# Substitutions in a nanobody against RNA polymerase subunit Rpo11

The target, DNA-directed RNA polymerase subunit Rpo11 from Thermoproteaceae (possibly a single domain of it): MPRIKVKSIKLSGDYMEVTVEGEDYTVMSPLLTYILQDPEVEFATFDMDHPLLRNITLKLRTKGKDPLKVLEDAVNRILNDIGELEGKLMPQLGVGNVEAEKGQ

The starting nanobody: QLQLVESGGGLVQPGGSLRLSCEASGSISGIDAMAWYRQAPGKQRELVAWILSSGGITYADSVKGRFTISRDNAKNTVYLQMNSLRPEDTAIYYCAAILIENFRATRHWGKGTPVTVSS

This is the structural model for those sequences.
Amino acid sequence: MPRIKVKSIKLSGDYMEVTVEGEDYTVMSPLLTYILQDPEVEFATFDMDHPLLRNITLKLRTKGKDPLKVLEDAVNRILNDIGELEGKLMPQLGVGNVEAEKGQ
Amino acid sequence: QLQLVESGGGLVQPGGSLRLSCEASGSISGIDAMAWYRQAPGKQRELVAWILSSGGITYADSVKGRFTISRDNAKNTVYLQMNSLRPEDTAIYYCAAILIENFRATRHWGKGTPVTVSS
Repeated sequence: MPRIKVKSIKLSGDYMEVTVEGEDYTVMSPLLTYILQDPEVEFATFDMDHPLLRNITLKLRTKGKDPLKVLEDAVNRILNDIGELEGKLMPQLGVGNVEAEKGQ
Repeated sequence: QLQLVESGGGLVQPGGSLRLSCEASGSISGIDAMAWYRQAPGKQRELVAWILSSGGITYADSVKGRFTISRDNAKNTVYLQMNSLRPEDTAIYYCAAILIENFRATRHWGKGTPVTVSS
């Protein structure tokens, strides 16, 4: 179940602001890395009003690509990577004895 | 300020190998990741390989198992070992450095090094 809820989206040409709620900012930092993998991204940043608040605004500018498409692709890459990790761990947890775990 | 210098490109036959290098100099303290991208004629630039300062590595599906990215922190240099090259790998290869400061991520591009794979 996702813990991040999109509160608002403001889109203006090659620039987008997305405000999210319901998570701390530490889950959002890896998103910057995934967003920057797309060569069409000029910059991406998060704004936070206060460390204890849970409203974070992502600001994203591209060179012409739809910023929403960029964000969707980045989120899908994160979800795929999380799914791969979950798939590798869950079978090992199900056997109850993990002597064959490849040295994390 | 930040400068990226690629080298190692050239002409190679299908099945051959090349090793690209990218040396970073100048304002290097803010670099969180280094990467290789490529752009074939008439196509959009695409990610090839990405290496985080923390060591995490990502490859494009089209190069997995054939290309290896590595980093020499002492030399501020990232490498791309390209094996089993195919004509489809023909492109200009660009080094990039990713800087993240105060939750702002930006990318600085190298000038590129051409790679041609043909018989």

The site comprises a helix bearing target Leu32, Thr33, Leu36 and Gln37, a loop containing Asp38, Pro39 and Val41, and a strand from Glu42 to Phe46. The binder's framework residues Tyr37, Arg45, Leu47 and Trp109 gather around the helix end and the loop, and Trp50 in CDR2 lies against the helix. CDR3 reaches all three elements and pairs with the strand through backbone hydrogen bonds.

All structures and outcomes here are computed rather than measured, with each effect judged by comparing how predicted interfaces score. Each mutant is built on the working design, the best binder so far, which is initially the starting nanobody.

1. The first mutant combines W50N and N102H. Binder Trp50 rests against target Thr33, Leu36 and Gln37, while Asn102 in CDR3 has no consistent partner. The pair scores below the working design and is set aside. The mutant cannot be placed reliably on the target, so its contacts are unknown. A small polar amide probably covers the helix poorly compared with a broad indole ring, although the two substitutions cannot be separated.

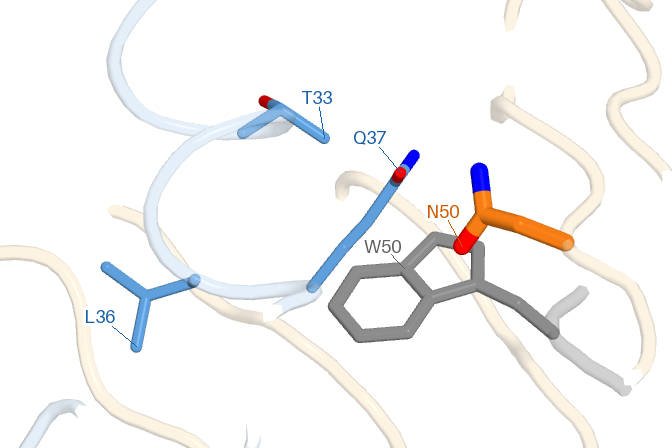
W50N beside target Thr33, Leu36 and Gln37, with the old side chain in gray, the new one in orange and target residues in blue. Dashes in these pictures mark polar contacts in a single prediction; the description keeps to bonds found in a majority of the models.

2. W50Y alone puts a different aromatic ring where the tryptophan meets target Thr33, Leu36 and Gln37. Predicted affinity is lower, and Trp50 stays. No dependable binding geometry emerges. Aromatic character alone seems insufficient here, perhaps because tyrosine's single ring spans less of the helix than the fused rings of tryptophan.

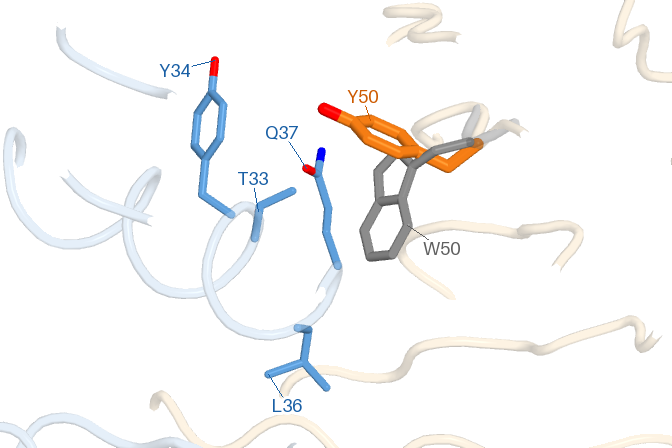
W50Y laid onto the earlier design's pose, with target Thr33, Tyr34, Leu36 and Gln37.

3. W50L makes the same helix-facing position aliphatic, and R104M removes the charge from a CDR3 side chain lying on target Phe43 and Thr45. Together they are predicted to impair binding, and both are dropped. The mutant's placement is uncertain. Leucine is hydrophobic but lacks a wide, flat face, which would fit the earlier results at position 50, though Met104 may also contribute.

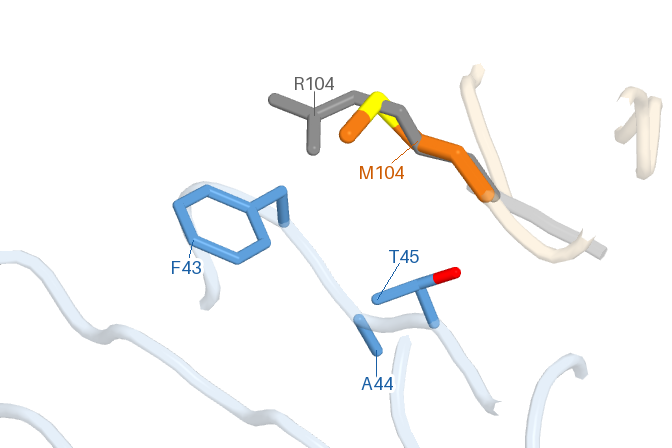
R104M next to target Phe43, Ala44 and Thr45.

4. Next come F103M and R107K, both in CDR3. Binder Phe103 contacts target Tyr25 and Phe46, and its backbone hydrogen-bonds to Thr45 and Phe46. Binder Arg107 lies against target Leu36 and Pro39 and hydrogen-bonds to the backbone of Leu36, Asp38, Pro39 and Val41. Predicted affinity is about the same, so the working design stands. Met103 preserves the phenylalanine's contacts. Lys107 still touches Leu36 and bonds to Leu36 and Asp38 but gives up Pro39 and Val41, and binder Trp109 also leaves Pro39. Lysine's amine appears to be a partial stand-in for arginine's wider guanidinium group.

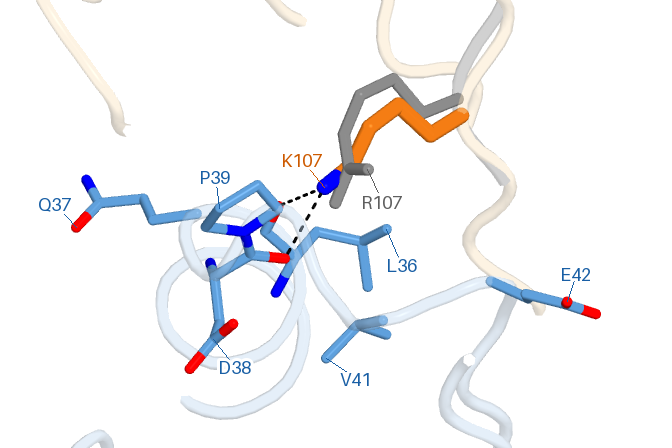
R107K at the target loop, with Leu36, Asp38, Pro39 and Val41.

5. W50M places a flexible chain where the tryptophan covers the target helix, and F103V places a short, branched one where the phenylalanine meets target Tyr25 and Phe46. The modelled interaction gets weaker, and neither is kept. There is no trustworthy structure to inspect. Loss of the indole is again a plausible cause, but valine could carry its own cost.

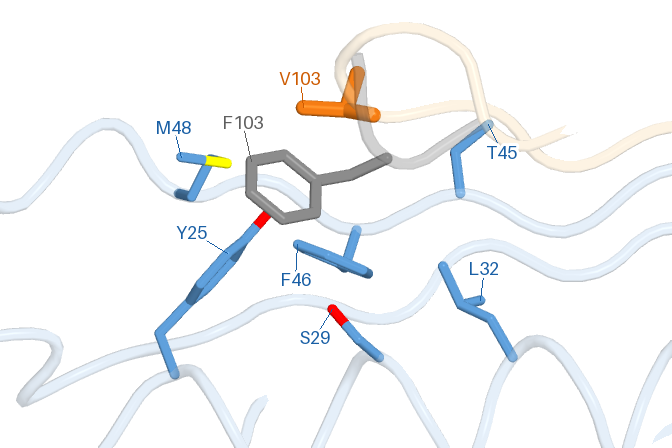
F103V among target Tyr25, Leu32, Thr45 and Phe46.

6. This mutant replaces two binder arginines: R104Y over target Phe43 and Thr45, and R107M at the backbone of the target loop. It is predicted to diminish binding and is discarded. Its contacts cannot be assigned with confidence. Methionine cannot donate the side-chain hydrogen bonds that Arg107 makes, which offers one explanation and leaves the effect of tyrosine open.

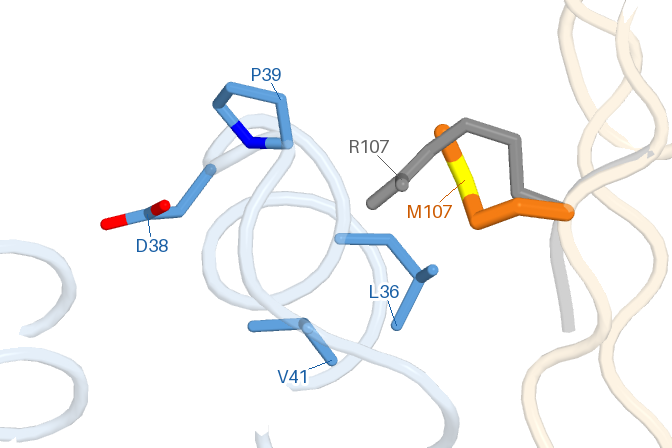
R107M laid onto the earlier design's pose, with target Leu36, Asp38, Pro39 and Val41.

7. D32E lengthens an acidic CDR1 residue that has no stable target contact, while R107K again changes the arginine that grips the loop. The mutant scores about level with the working design and is not adopted. Glu32 finds no steady partner, and Lys107 again holds only target Leu36 and Asp38. Either both substitutions are nearly neutral or their effects cancel.

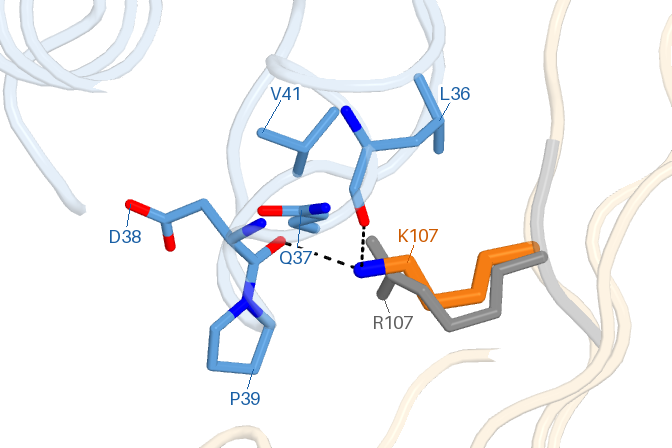
R107K facing target Leu36, Gln37, Asp38, Pro39 and Val41.

8. I98F enlarges a CDR3 residue that touches target Leu36, and R107I puts a branched hydrocarbon in place of the arginine bonded to the loop. Predicted affinity is lower, so both are rejected. No clear bound arrangement is found. Isoleucine offers the loop's carbonyls no side-chain donor, and phenylalanine may crowd Leu36; either could account for the result.

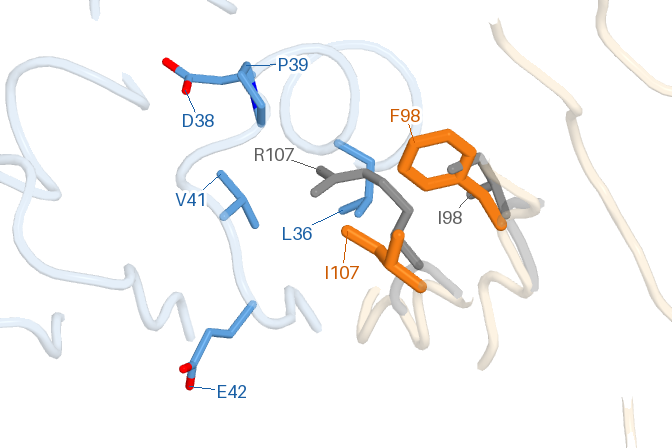
R107I and I98F laid onto the earlier design's pose, near target Leu36, Asp38, Pro39 and Val41.

9. I98L and R107K revisit those positions, changing the branching of the side chain on target Leu36 and the charged group at the loop. The combination scores below the working design, which is retained. The docking is too uncertain to read. Since lysine was tolerated in two other mutants, suspicion falls on Leu98 or on the pairing, as both positions contact Leu36.

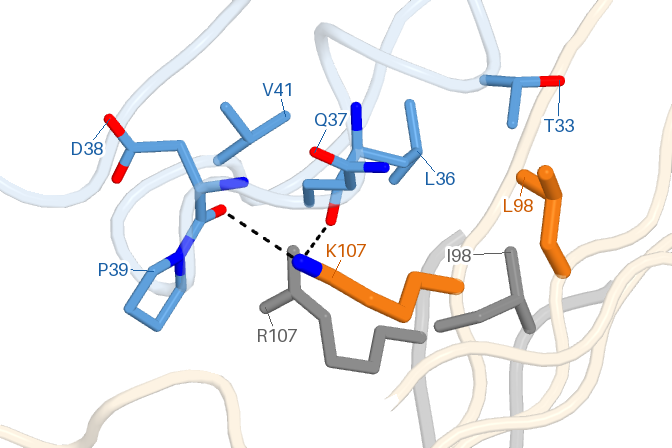
R107K and I98L around target Thr33, Leu36, Asp38 and Pro39.

10. F103V shortens the binder side chain beside target Tyr25 and Phe46, and R107M removes the guanidinium facing the loop. The pair is predicted to impair binding and goes no further. It yields no reliable complex. Lost hydrogen bonds to the loop are a likely cause, though neither substitution has been tested alone.

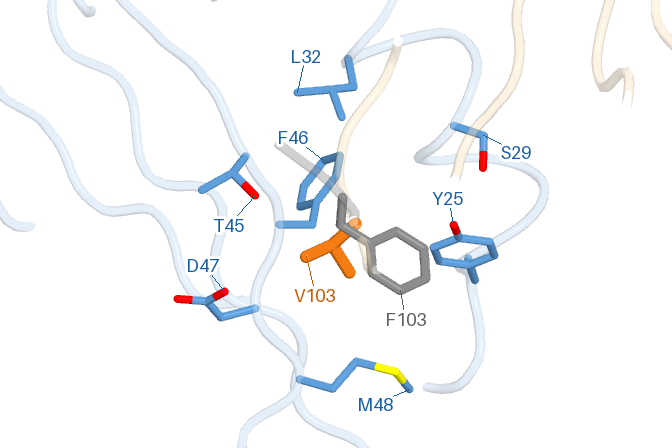
F103V with target Tyr25, Thr45, Phe46 and Met48.

11. D32E is now made alone, at the CDR1 position that lacks a steady target partner. Predicted affinity is higher, and this mutant becomes the working design. Glu32 makes no lasting contact either, so the contacts do not explain the gain. In hindsight, the level result of mutant 7 suggests that Lys107 has a cost that offset the benefit of Glu32.

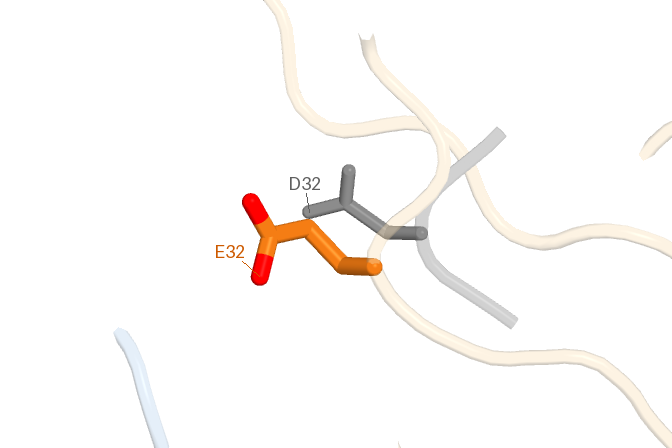
D32E in the binder, with no target residue close enough to be drawn.

12. R104S trims the side chain on target Phe43 and Thr45, and A105V enlarges its neighbour. In the working design, binder Ala105 sits against target Leu32 and Leu36 and pairs backbone to backbone with Ala44. The modelled interaction gets much weaker, and both are dropped. The mutant has no convincing placement. Valine may push CDR3 away from the strand, while serine would cover less of it.

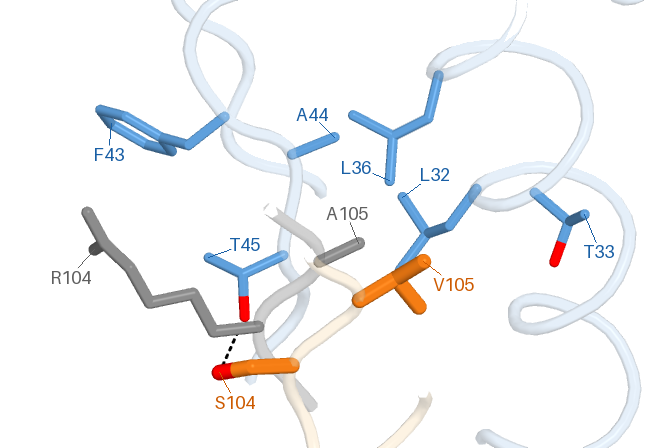
A105V and R104S beside target Leu32, Leu36, Phe43, Ala44 and Thr45.

13. G30A adds a methyl group at a CDR1 position with no regular target contact, and R104Y replaces the arginine on target Phe43 and Thr45. The pair is predicted to boost binding, and both join Glu32 in the working design. Tyr104 lies on the same target residues, Ala30 gains no partner, and binder Leu52 now meets target Thr33. An aromatic ring may suit Phe43 better than a flexible charged chain, which would point to Met107 as the problem in mutant 6. Ala30 could also help by restricting CDR1.

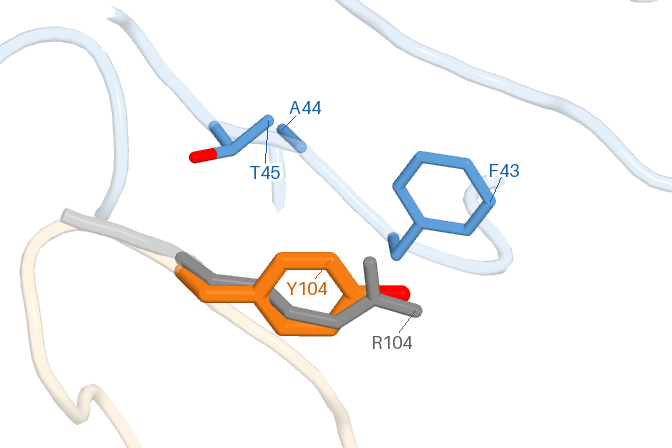
R104Y over target Phe43, Ala44 and Thr45.

14. R107A cuts back to a methyl group the side chain that bonds to the backbone of target Leu36, Asp38, Pro39 and Val41. This mutant scores below the working design, so arginine remains. Ala107 only grazes target Leu36 and Glu42, and a new hydrogen bond from binder Thr106 to the Glu42 backbone does not make up the difference. This single substitution supports the inference that arginine's hold on the loop matters.

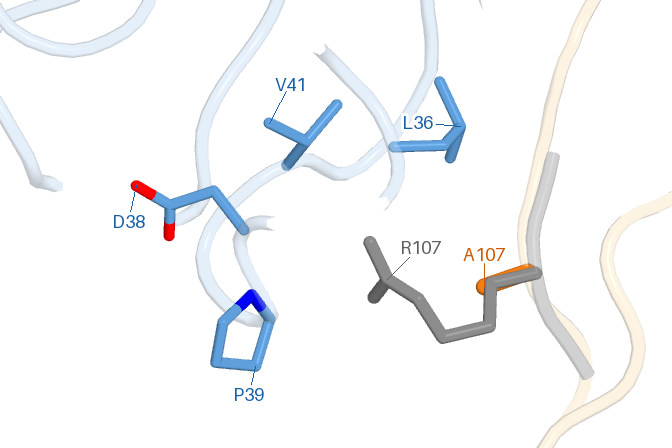
R107A opposite target Leu36, Asp38, Pro39 and Val41.

15. E101I and T106Y both alter CDR3. Binder Glu101 has no persistent target contact, and Thr106 brushes target Leu36, Glu42 and Phe43. The modelled interaction gets stronger, and both substitutions enter the working design. Ile101 remains without a partner and Tyr106 touches the same residues just as lightly, so the contacts give no explanation. An effect on the conformation or charge of CDR3 is possible, but neither substitution can be credited alone.

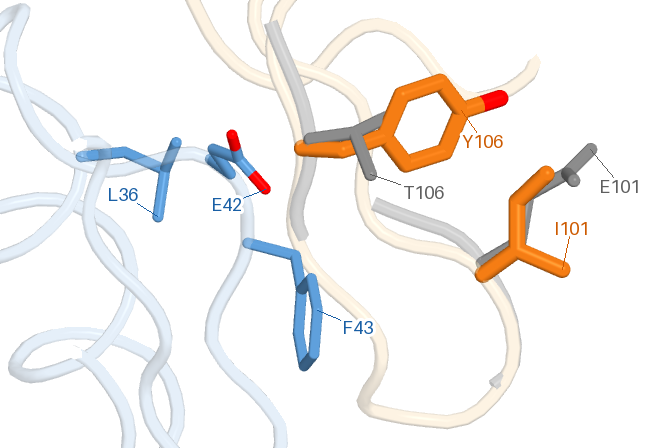
T106Y and E101I, with target Leu36, Glu42 and Phe43.

16. F103A removes the ring from a binder residue that now rests on target Phe46 and bonds through its backbone to Thr45 and Phe46. The substitution is predicted to diminish binding, and Phe103 is kept. Ala103 retains those bonds and still touches Phe46, but binder Leu52 loses target Thr33. Bulk seems useful here, consistent with methionine appearing in a neutral mutant and the shorter valine only in lower-scoring ones.

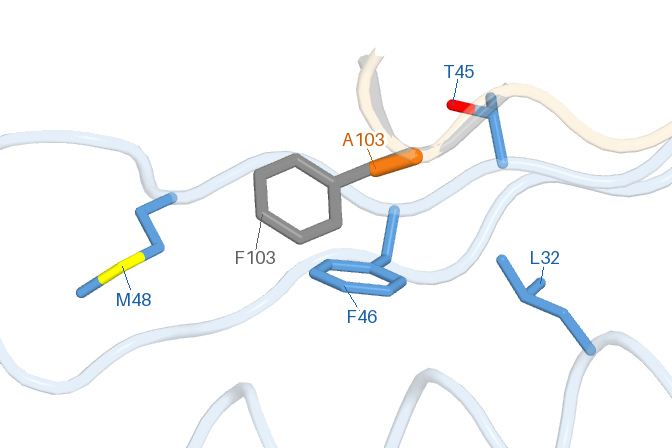
F103A near target Leu32, Thr45, Phe46 and Met48.

17. Y106T restores threonine where tyrosine skims target Leu36, Glu42 and Phe43, and R107Q swaps the loop-binding arginine for a neutral amide. Predicted affinity is far lower, and the working design is unchanged. Thr106 keeps the light contacts, while Gln107 holds target Leu36 and Asp38 but loses Pro39 and Val41. Lysine made the same contacts in mutants that scored level, so the missing positive charge, the loss of Tyr106 or both may explain the large drop.

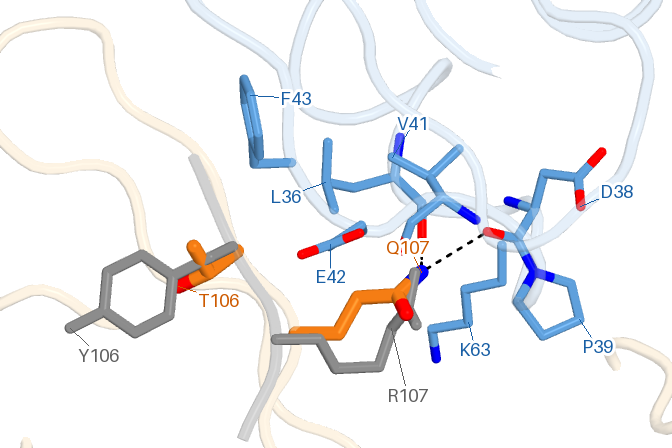
R107Q and Y106T beside target Leu36, Asp38, Pro39, Val41, Glu42 and Phe43.

18. A105V alone adds two methyl groups where the binder meets target Leu32 and Leu36 and pairs with Ala44. It scores far below the working design and is rejected. No credible bound structure results. Valine is sufficient for a large loss without the Ser104 of mutant 12, probably because the space between helix and strand is too tight for a branched side chain.

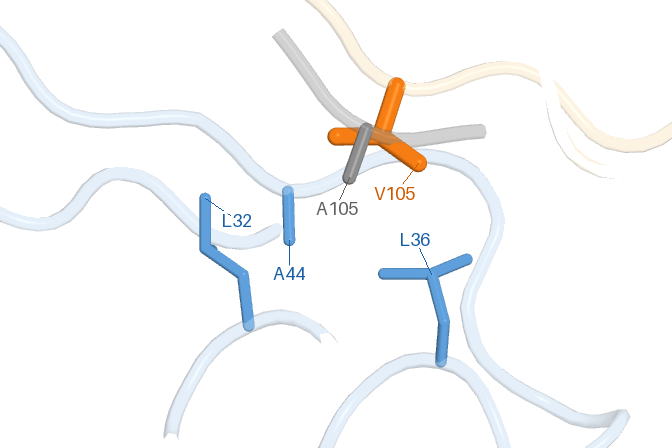
A105V among target Leu32, Leu36 and Ala44.

19. I100L reshapes a CDR3 side chain in faint contact with target Leu32 and Thr33, and Y104R returns arginine to the position over Phe43 and Thr45. The pair is predicted to impair binding severely, and neither is carried forward. The new contacts cannot be established. The result fits a preference for tyrosine at 104, but isoleucine's branching at 100 may also help shape CDR3.

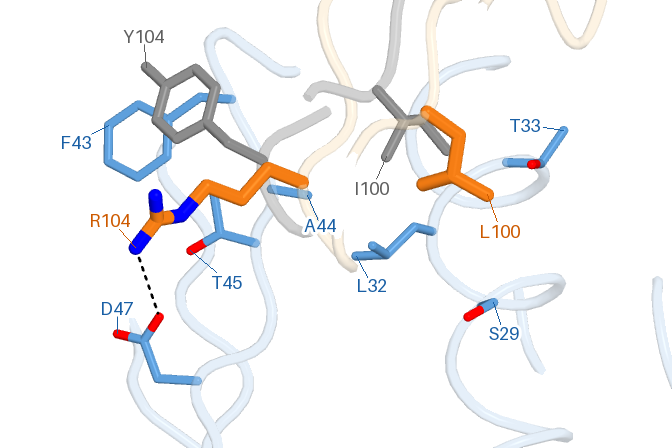
Y104R and I100L with target Leu32, Thr33, Phe43 and Thr45.

The best design overall is mutant 15, which carries G30A, D32E, E101I, R104Y and T106Y. It scores far above the starting nanobody, and its interface is predicted with moderate confidence.

Its sequence: QLQLVESGGGLVQPGGSLRLSCEASGSISAIEAMAWYRQAPGKQRELVAWILSSGGITYADSVKGRFTISRDNAKNTVYLQMNSLRPEDTAIYYCAAILIINFYAYRHWGKGTPVTVSS

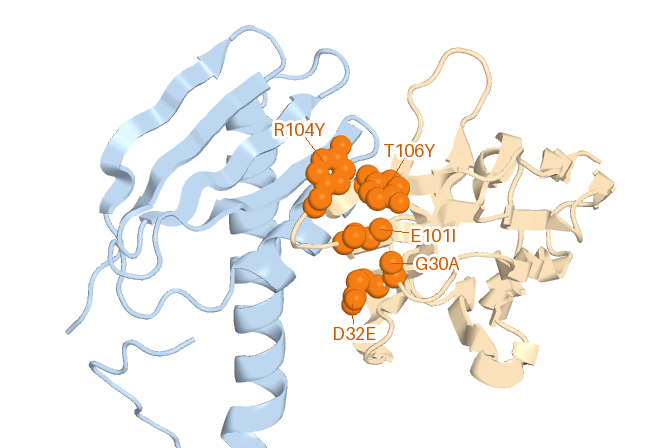
The whole final complex, with the target in pale blue, the binder in pale orange and the side chains that differ from the start as orange spheres.

Against this target, the predictions favor a binder that covers the helix, donates hydrogen bonds to the loop backbone and pairs with the strand. Target Leu36 is the hub, contacted by binder Tyr37, Trp50, Ile98, Ala105 and Arg107, while binder Leu47, Leu52 and Trp109 cover target Gln37, Thr33 and Pro39 respectively. The preferred side chains are a broad tryptophan at 50, a small alanine at 105 and arginine at 107, with lysine only a partial substitute. Along the strand, the predictions favor a large hydrophobic residue at 103 and probably tyrosine at 104.

Outside these main contacts, binder Glu32 is favored on its own, whereas Ala30, Ile101 and Tyr106, like Tyr104, are supported only as members of pairs. The predictions argue against smaller residues at 50, alanine at 103, valine at 105 and uncharged residues at 107. More tentatively, they favor leaving the isoleucines at 98 and 100 in place.